# Shaping a nanobody against a putative zinc protease domain

The surface this nanobody covers is a patch of β-strands, a short helical turn and an acidic loop. It belongs to a putative ATP-dependent zinc protease domain-containing protein from Gammaproteobacteria. All structures and binding outcomes here come from computation, not from experiment.

Target: MSNLACVPFKQVATAFALCTALFATGAMANQPQIYGLHEKVSLHELALELPAKLDTGAETASLSAKNIQVFKRDGGEWVRFQLGMKDAEEAQIIEKPLARMSYIKRRADDRKPGDKQLYSARPVIEMDICVGNELKSIEVNLTDRSAFEYPLLIGSSALKEFNAAVSPGVRYSAGQPSCTQTS

Starting nanobody: QVQLVESGGGLVQAGDSLRLSCAASGRTFSRFNMGWFRQALGKEREFVAVIYSYRGITYYTDSVKGRFTISRDNAKNTVYLQMNSLKPEDTAVYYCARMVIVLPGYYYDESLYDYWGQGTQVTVSS

Predicted starting complex, target first:
Amino acid sequence: MSNLACVPFKQVATAFALCTALFATGAMANQPQIYGLHEKVSLHELALELPAKLDTGAETASLSAKNIQVFKRDGGEWVRFQLGMKDAEEAQIIEKPLARMSYIKRRADDRKPGDKQLYSARPVIEMDICVGNELKSIEVNLTDRSAFEYPLLIGSSALKEFNAAVSPGVRYSAGQPSCTQTS
Amino acid sequence: QVQLVESGGGLVQAGDSLRLSCAASGRTFSRFNMGWFRQALGKEREFVAVIYSYRGITYYTDSVKGRFTISRDNAKNTVYLQMNSLKPEDTAVYYCARMVIVLPGYYYDESLYDYWGQGTQVTVSS
Repeated sequence: MSNLACVPFKQVATAFALCTALFATGAMANQPQIYGLHEKVSLHELALELPAKLDTGAETASLSAKNIQVFKRDGGEWVRFQLGMKDAEEAQIIEKPLARMSYIKRRADDRKPGDKQLYSARPVIEMDICVGNELKSIEVNLTDRSAFEYPLLIGSSALKEFNAAVSPGVRYSAGQPSCTQTS
Repeated sequence: QVQLVESGGGLVQAGDSLRLSCAASGRTFSRFNMGWFRQALGKEREFVAVIYSYRGITYYTDSVKGRFTISRDNAKNTVYLQMNSLKPEDTAVYYCARMVIVLPGYYYDESLYDYWGQGTQVTVSS
């Protein structure tokens, strides 16, 4: 009779230990990174740092750019642009391979009567982005955002790559970007 | 327009140290990556070092790693090249240059630089 009471307790303890181990492993593996609504972001391979808005309401990422030109190099298509900063004076020219063209429907208030162009074309590039110590390759479209406060918008597709959750009550919680080249 | 003026060159002995300076004009110096190149007599100009505006990230050609240090002072609009353990093979005219085109992995390509100094001669005797 005493051995039967010990056996149920041992089985409960075994099940508890297994559940505890699975819970601890699962929590560590699946826990999202908490970011603020705004974070410092490194465009890692360009060695540039920008303030970014993390926007769960947008699907795609967007980088502010001016003087955007698609051209051919080494048998492929490339994009040349300058960062479209709010106070931009003279700026460096950035060149990257073109990943694809994206077509964004224009808003009705951006169209004049008789304007037949319903879509704007935006070049898309791949960009290695560092937030905190997390380095991920994401797609960003290029358009002039110089009228907006944040030159980089990070949308939900990129946030999934970072396993990110966004807290509106927090700003710059990831600190300075600190990725190594090959992290 | 941007002007770059190198200084600090001279004649030194092998094993000596020398510090080059590059004074830049213009109000956007802090936004641009800056490099040093050198040209030995009868040879093509070659990349030596670059310093990025972002956090002072640096790259060097292999032959100078561990001996040369590039640095910048944005308050003075100046780039430096500290050259230690100089060898006769380091004899060249040294040029400061401003990177205008950022092409990942190609910082050594001189075609990415738009403004160049007149150069300063460094001569290392054995």

Numbering runs sequentially along each chain, without an antibody scheme. Each round alters the binder and compares the result with the incumbent, the best design so far.

## Round 1: T28D, F32L, P104L

In CDR1, T28 hydrogen-bonds to target E90 and F32 lies against target E90, A91 and Q92. In CDR3, P104 rests on target E45, L46 and K96. With all three substituted, predicted binding drops steeply, and the starting design stays. No reliable pose emerges, and the blame cannot be divided.

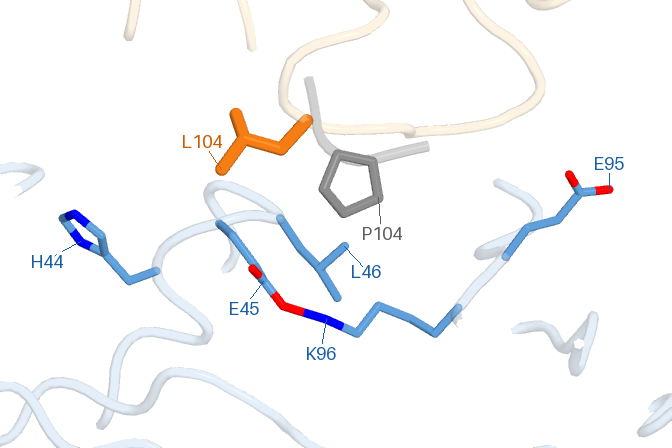
P104L near target E45, L46 and K96, overlaid on the earlier pose, with the old side chain gray, the new one orange and target residues blue. In every panel, a dashed line is a polar contact in that particular model; the text goes by what most predictions agree on, which may be fewer bonds.

## Round 2: Y54R

Y54, in CDR2, covers target A47, L48 and E49. The model suggests that arginine leaves affinity lower than before, so tyrosine stays. The variant has no dependable pose. Perhaps a flat ring suits this strand better than a flexible charge, despite the nearby glutamate.

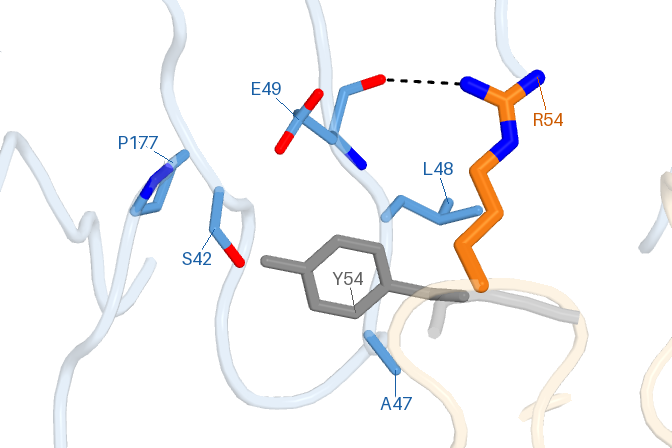
Y54R beside target A47, L48 and E49.

## Round 3: T28S, P104S, S111G

T28 bonds to target E90 and P104 sits by the target's helical turn, while S111 in CDR3 has no steady partner. The set is predicted to be highly detrimental and is dropped. Its placement is uncertain, though losing proline and gaining glycine could loosen CDR3.

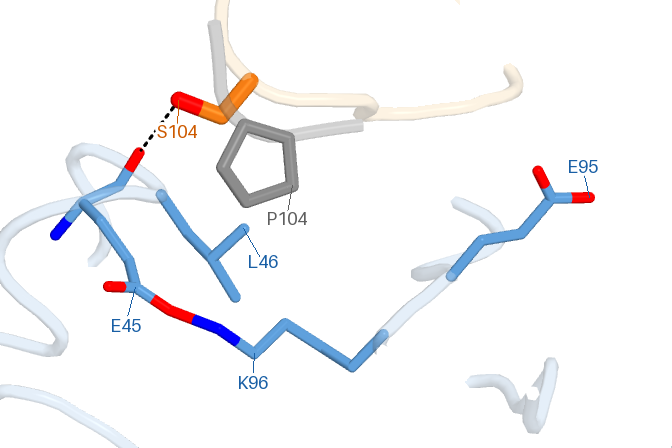
P104S near target E45, L46 and K96.

## Round 4: F32W

F32 spans target E90 through Q92. Tryptophan may render the binder far less potent, according to the model, and is discarded. No convincing pose results; the larger ring may not fit.

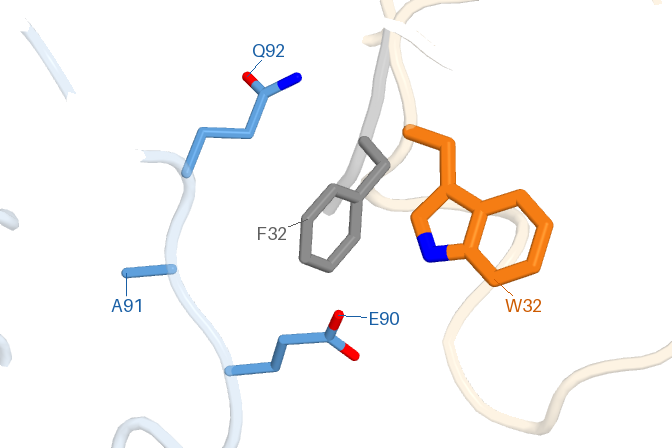
F32W beside target E90, A91 and Q92.

## Round 5: V100L

V100, in CDR3, forms a backbone-to-backbone hydrogen bond with target I93. The computed outcome is strongly positive, and this variant becomes the incumbent. Leucine keeps the bond and also presses against I93. Its extra reach probably buries hydrophobic surface that valine leaves exposed.

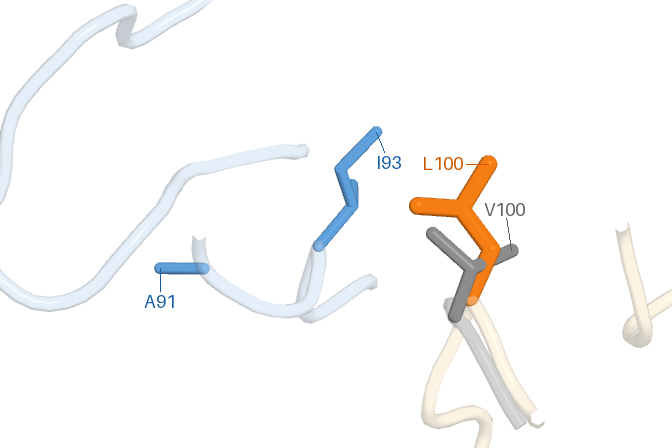
V100L with target A91 and I93.

## Round 6: Y59S

Y59, in CDR2, only grazes target Q181. Predicted binding stays about level, and the incumbent stands. Serine finds no steady partner, suggesting that the original contact contributes little.

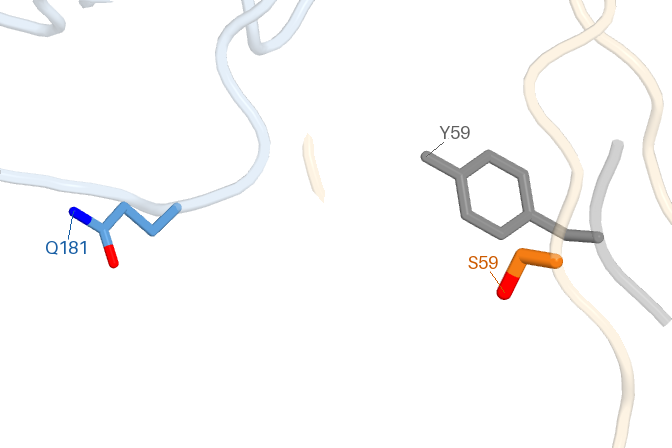
Y59S near target Q181.

## Round 7: Y54F, I57R, M99L

In the incumbent, Y54 covers target A47 through E49 and hydrogen-bonds to E49. I57 in CDR2 touches target A47, and M99 in CDR3 brushes target Q92. The model puts affinity far lower than before, and the set is dropped.

F54 keeps the packing but lacks the bonding hydroxyl. R57 bonds to the backbone of target H44 and touches A47 and Q181, while L99 still only brushes Q92. Binder R27 loses its salt bridge to target E89. No single cause can be isolated.

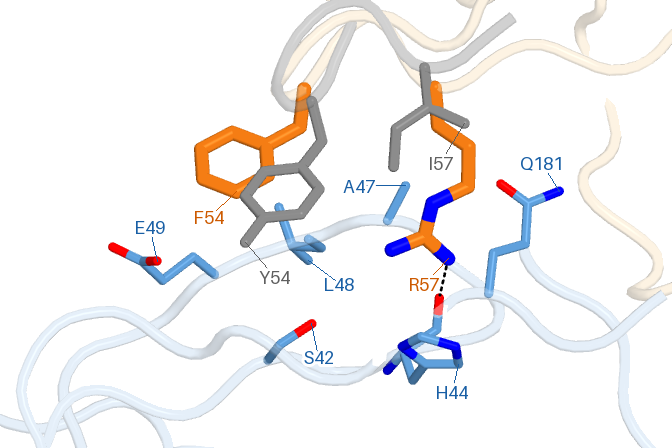
Y54F and I57R with target H44, A47, E49 and Q181.

## Round 8: T28N, L100W, L103F

T28 now rests on target E89, L100 on target I93, and L103 in CDR3 on target W78 and E95. These substitutions are predicted to be very harmful and are not kept. The model cannot place the variant reliably; bulky rings might crowd the pairing of CDR3 with the target strand.

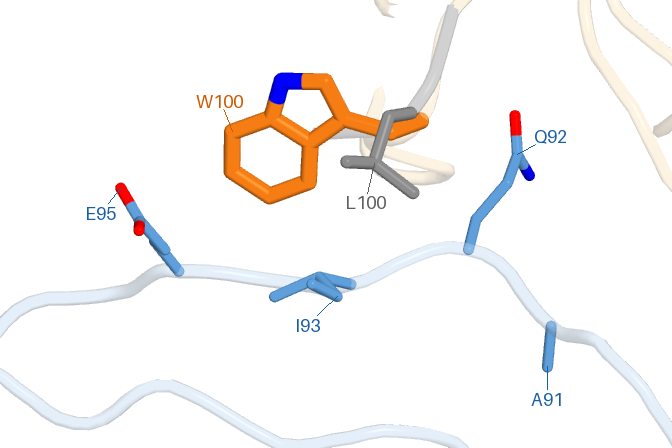
L100W near target I93 and E95, overlaid on the earlier pose.

## Round 9: T28P, F32R, L103N

T28 touches target E89, F32 covers target E90 through Q92, and L103 meets target W78 and E95. The model suggests a less potent binder, so the incumbent stays.

P28 skims E90, R32 forms a salt bridge with E90, and N103 hydrogen-bonds to E95 but leaves W78. Meanwhile, binder R98 loses its own bridge to E90, and binder N33 its backbone bond to Q92. The new polar contacts may merely displace existing ones.

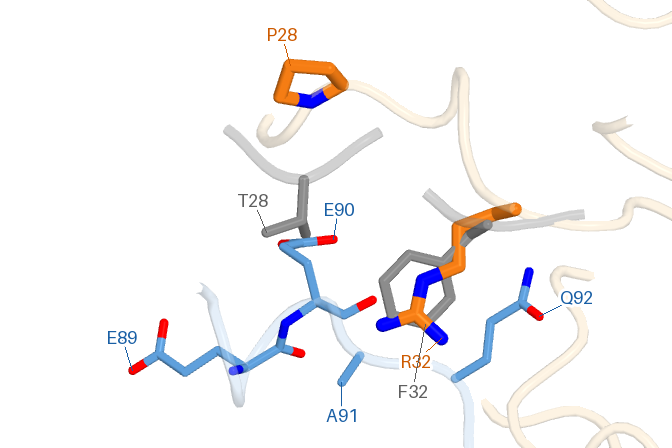
F32R and T28P with target E89, E90 and Q92.

## Round 10: I101S

I101, in CDR3, leans on target E95. The computed outcome is strongly negative, and isoleucine stays. Serine scarcely reaches target I93 or E95, and binder R31 and N33 lose backbone bonds to target Q92, although M99 gains one. The isoleucine probably both fills space and steadies the neighboring loops.

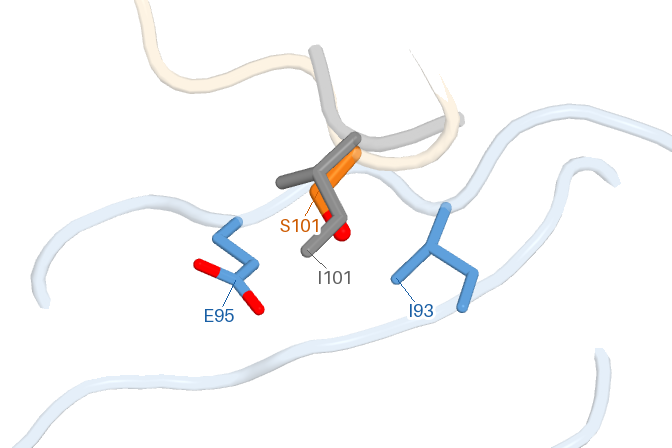
I101S beside target I93 and E95.

## Round 11: L103I

L103 lies against target W78 and E95. With isoleucine, predicted binding rises, giving a new incumbent. The partners are unchanged, but binder P104 gains contact with target L46 and K96, while R27 loses its bridge to target E89. A β-branched residue may better support an extended CDR3 backbone.

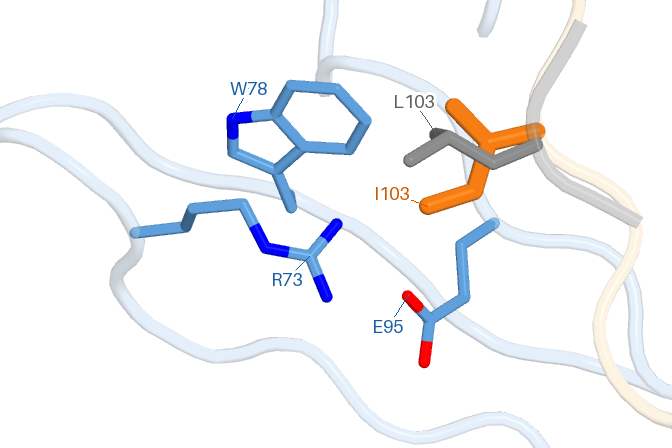
L103I with target R73, W78 and E95.

## Round 12: R55M, I57R, Y106R

R55, in CDR2, forms a salt bridge with target E49 and bonds to the backbone of target P177. I57 touches target A47, and Y106 in CDR3 has no steady partner. The model suggests higher affinity than before, and all three substitutions are carried forward.

M55 pairs its backbone with A47 and lies against A47 and L48. R57 keeps A47 and hydrogen-bonds to target H44. R106 rests on target W78 and bridges to D74, though close to the like-charged R73. The broader footprint may explain the gain, but the credit is shared.

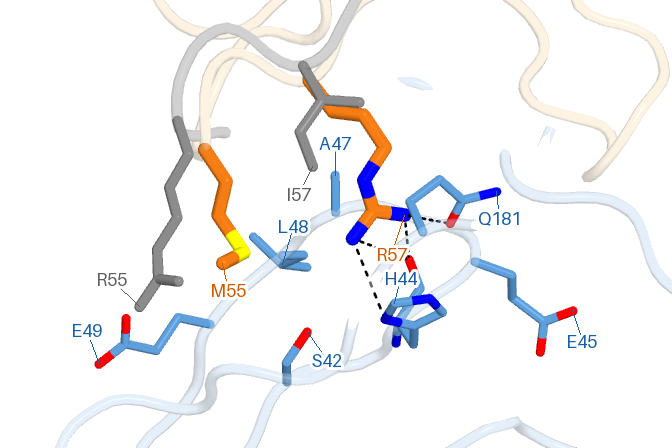
R55M and I57R with target H44, A47, L48 and E49.

## Round 13: F32L

F32 still covers target E90 through Q92. Leucine, now tested alone, is predicted to be detrimental and is rejected. It makes no steady contact, and binder R31 and N33 lose their backbone bonds to Q92, although other bonds to Q92 form. Phenylalanine's ring probably helps seat CDR1.

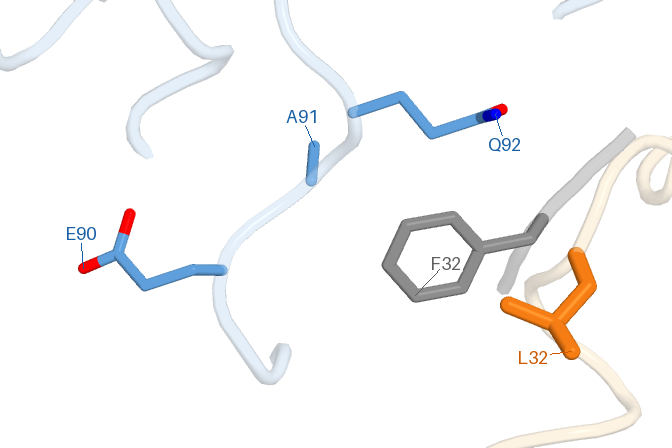
F32L beside target E90, A91 and Q92.

## Round 14: I103L

I103 touches target W78 and E95. Restoring leucine may render the binder less potent, by the model's estimate, so isoleucine stays. Leucine meets the same partners, while binder R106 moves away from target R73 and D74. The result agrees with round 11 and suggests that side-chain shape matters here.

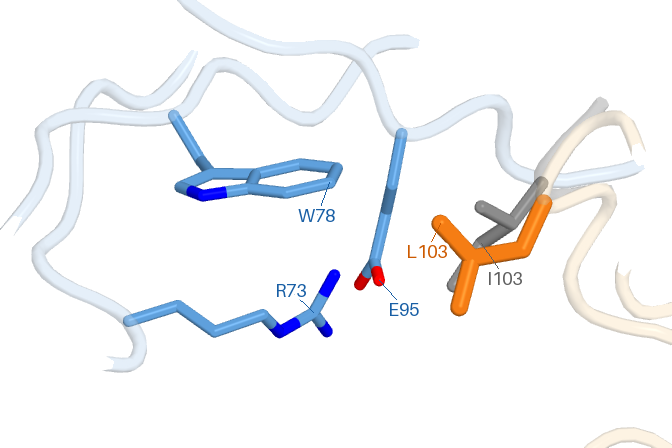
I103L with target R73, W78 and E95.

## Round 15: M55G

M55 contacts target A47 and L48, with a backbone bond to A47. The computed outcome is roughly flat, and the incumbent remains. Glycine hardly touches A47, and binder R106 loses its bridge to target D74. Apparently neither the methionine nor that bridge is essential.

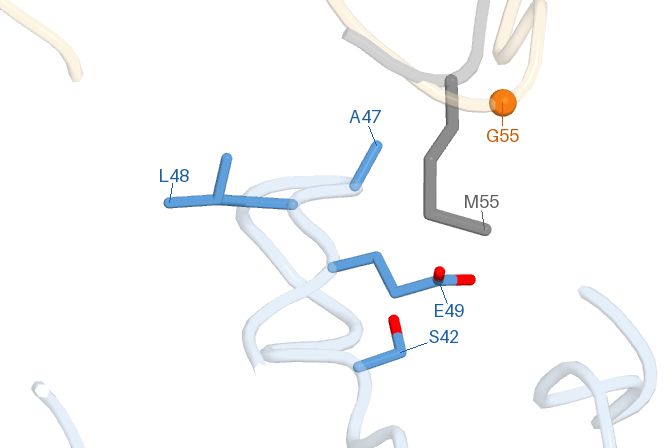
M55G near target A47, L48 and E49.

## Round 16: F32I

F32 lies across target E90, A91 and Q92. With isoleucine, predicted binding drops, and phenylalanine stays. Like leucine, isoleucine makes no steady contact, and binder N33 again loses its backbone bond to Q92. Hydrophobicity alone seems insufficient here.

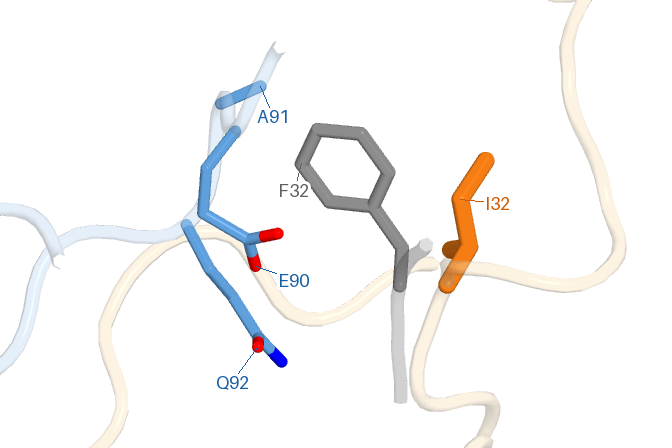
F32I beside target E90, A91 and Q92.

## Round 17: F32L, P104L, R106I

F32 covers target E90 through Q92, P104 touches target E45 and K96, and R106 engages target D74 and W78. The model leaves affinity far lower than before, and the set is discarded. There is no trustworthy pose. F32L is unfavorable alone, but the shares of the other substitutions are unknown.

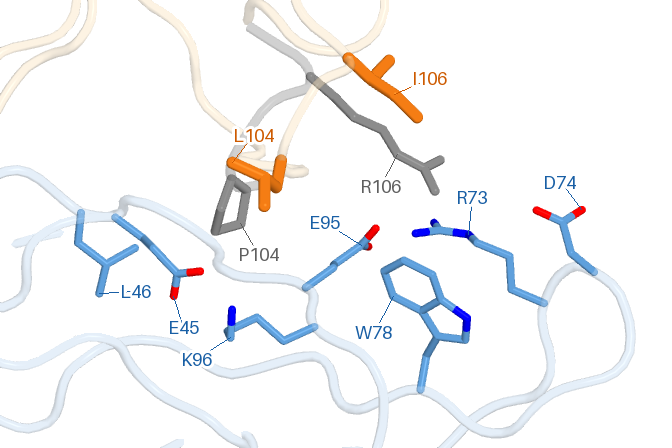
P104L and R106I with target E45, D74, W78 and K96.

## Round 18: R27K

R27, in CDR1, forms a salt bridge with target E89. Lysine is predicted to be about neutral, and the incumbent stands. It makes no steady contact, so this bridge probably adds little.

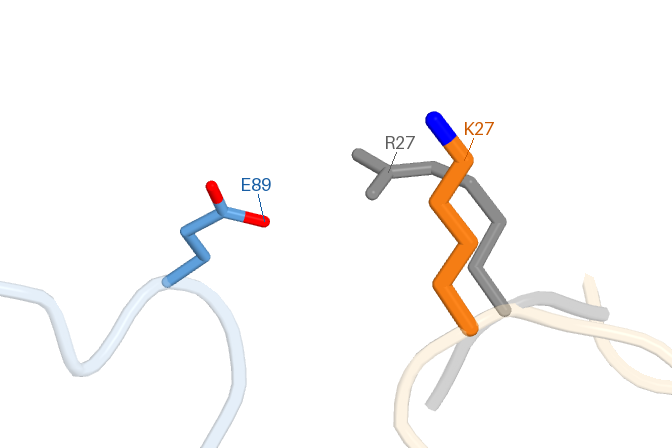
R27K near target E89.

## The resulting design

The best design is that of round 12, carrying R55M, I57R, V100L, L103I and Y106R. Its interface is confidently modelled, and its predicted binding is far better than at the start.

Final nanobody: QVQLVESGGGLVQAGDSLRLSCAASGRTFSRFNMGWFRQALGKEREFVAVIYSYMGRTYYTDSVKGRFTISRDNAKNTVYLQMNSLKPEDTAVYYCARMLIVIPGRYYDESLYDYWGQGTQVTVSS

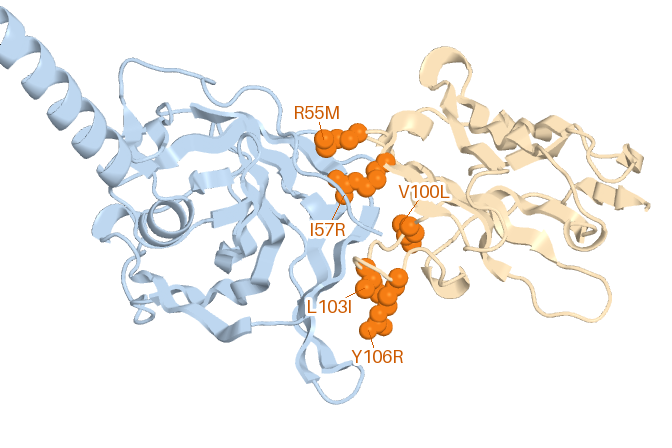
The whole final complex, with the target pale blue, the binder pale orange and side chains that differ from the start as orange spheres.

## What this target wants

The predictions favor a CDR3 that pairs its backbone with target I93 and E95 through binder positions 100 and 102, supported by aliphatic side chains. Leucine at 100 reaches I93, isoleucine at 101 leans on E95, and isoleucine at 103 meets W78 and E95. In CDR1, they favor phenylalanine at 32 over every alternative tested, lying across target E90 through Q92.

In CDR2, tyrosine at 54 is preferred to arginine against target L48 and E49. Arginines at 57 and 106 extend the interface to target H44 and D74, although their benefit appears only as part of a set. Binder positions 27, 55 and 59 look more tolerant.

The predictions argue against shrinking I101, replacing F32, or trading packing for polar contacts simply because the surface is acidic. P104 is also worth keeping: every variant lacking it is predicted to bind far worse, though it is never changed alone.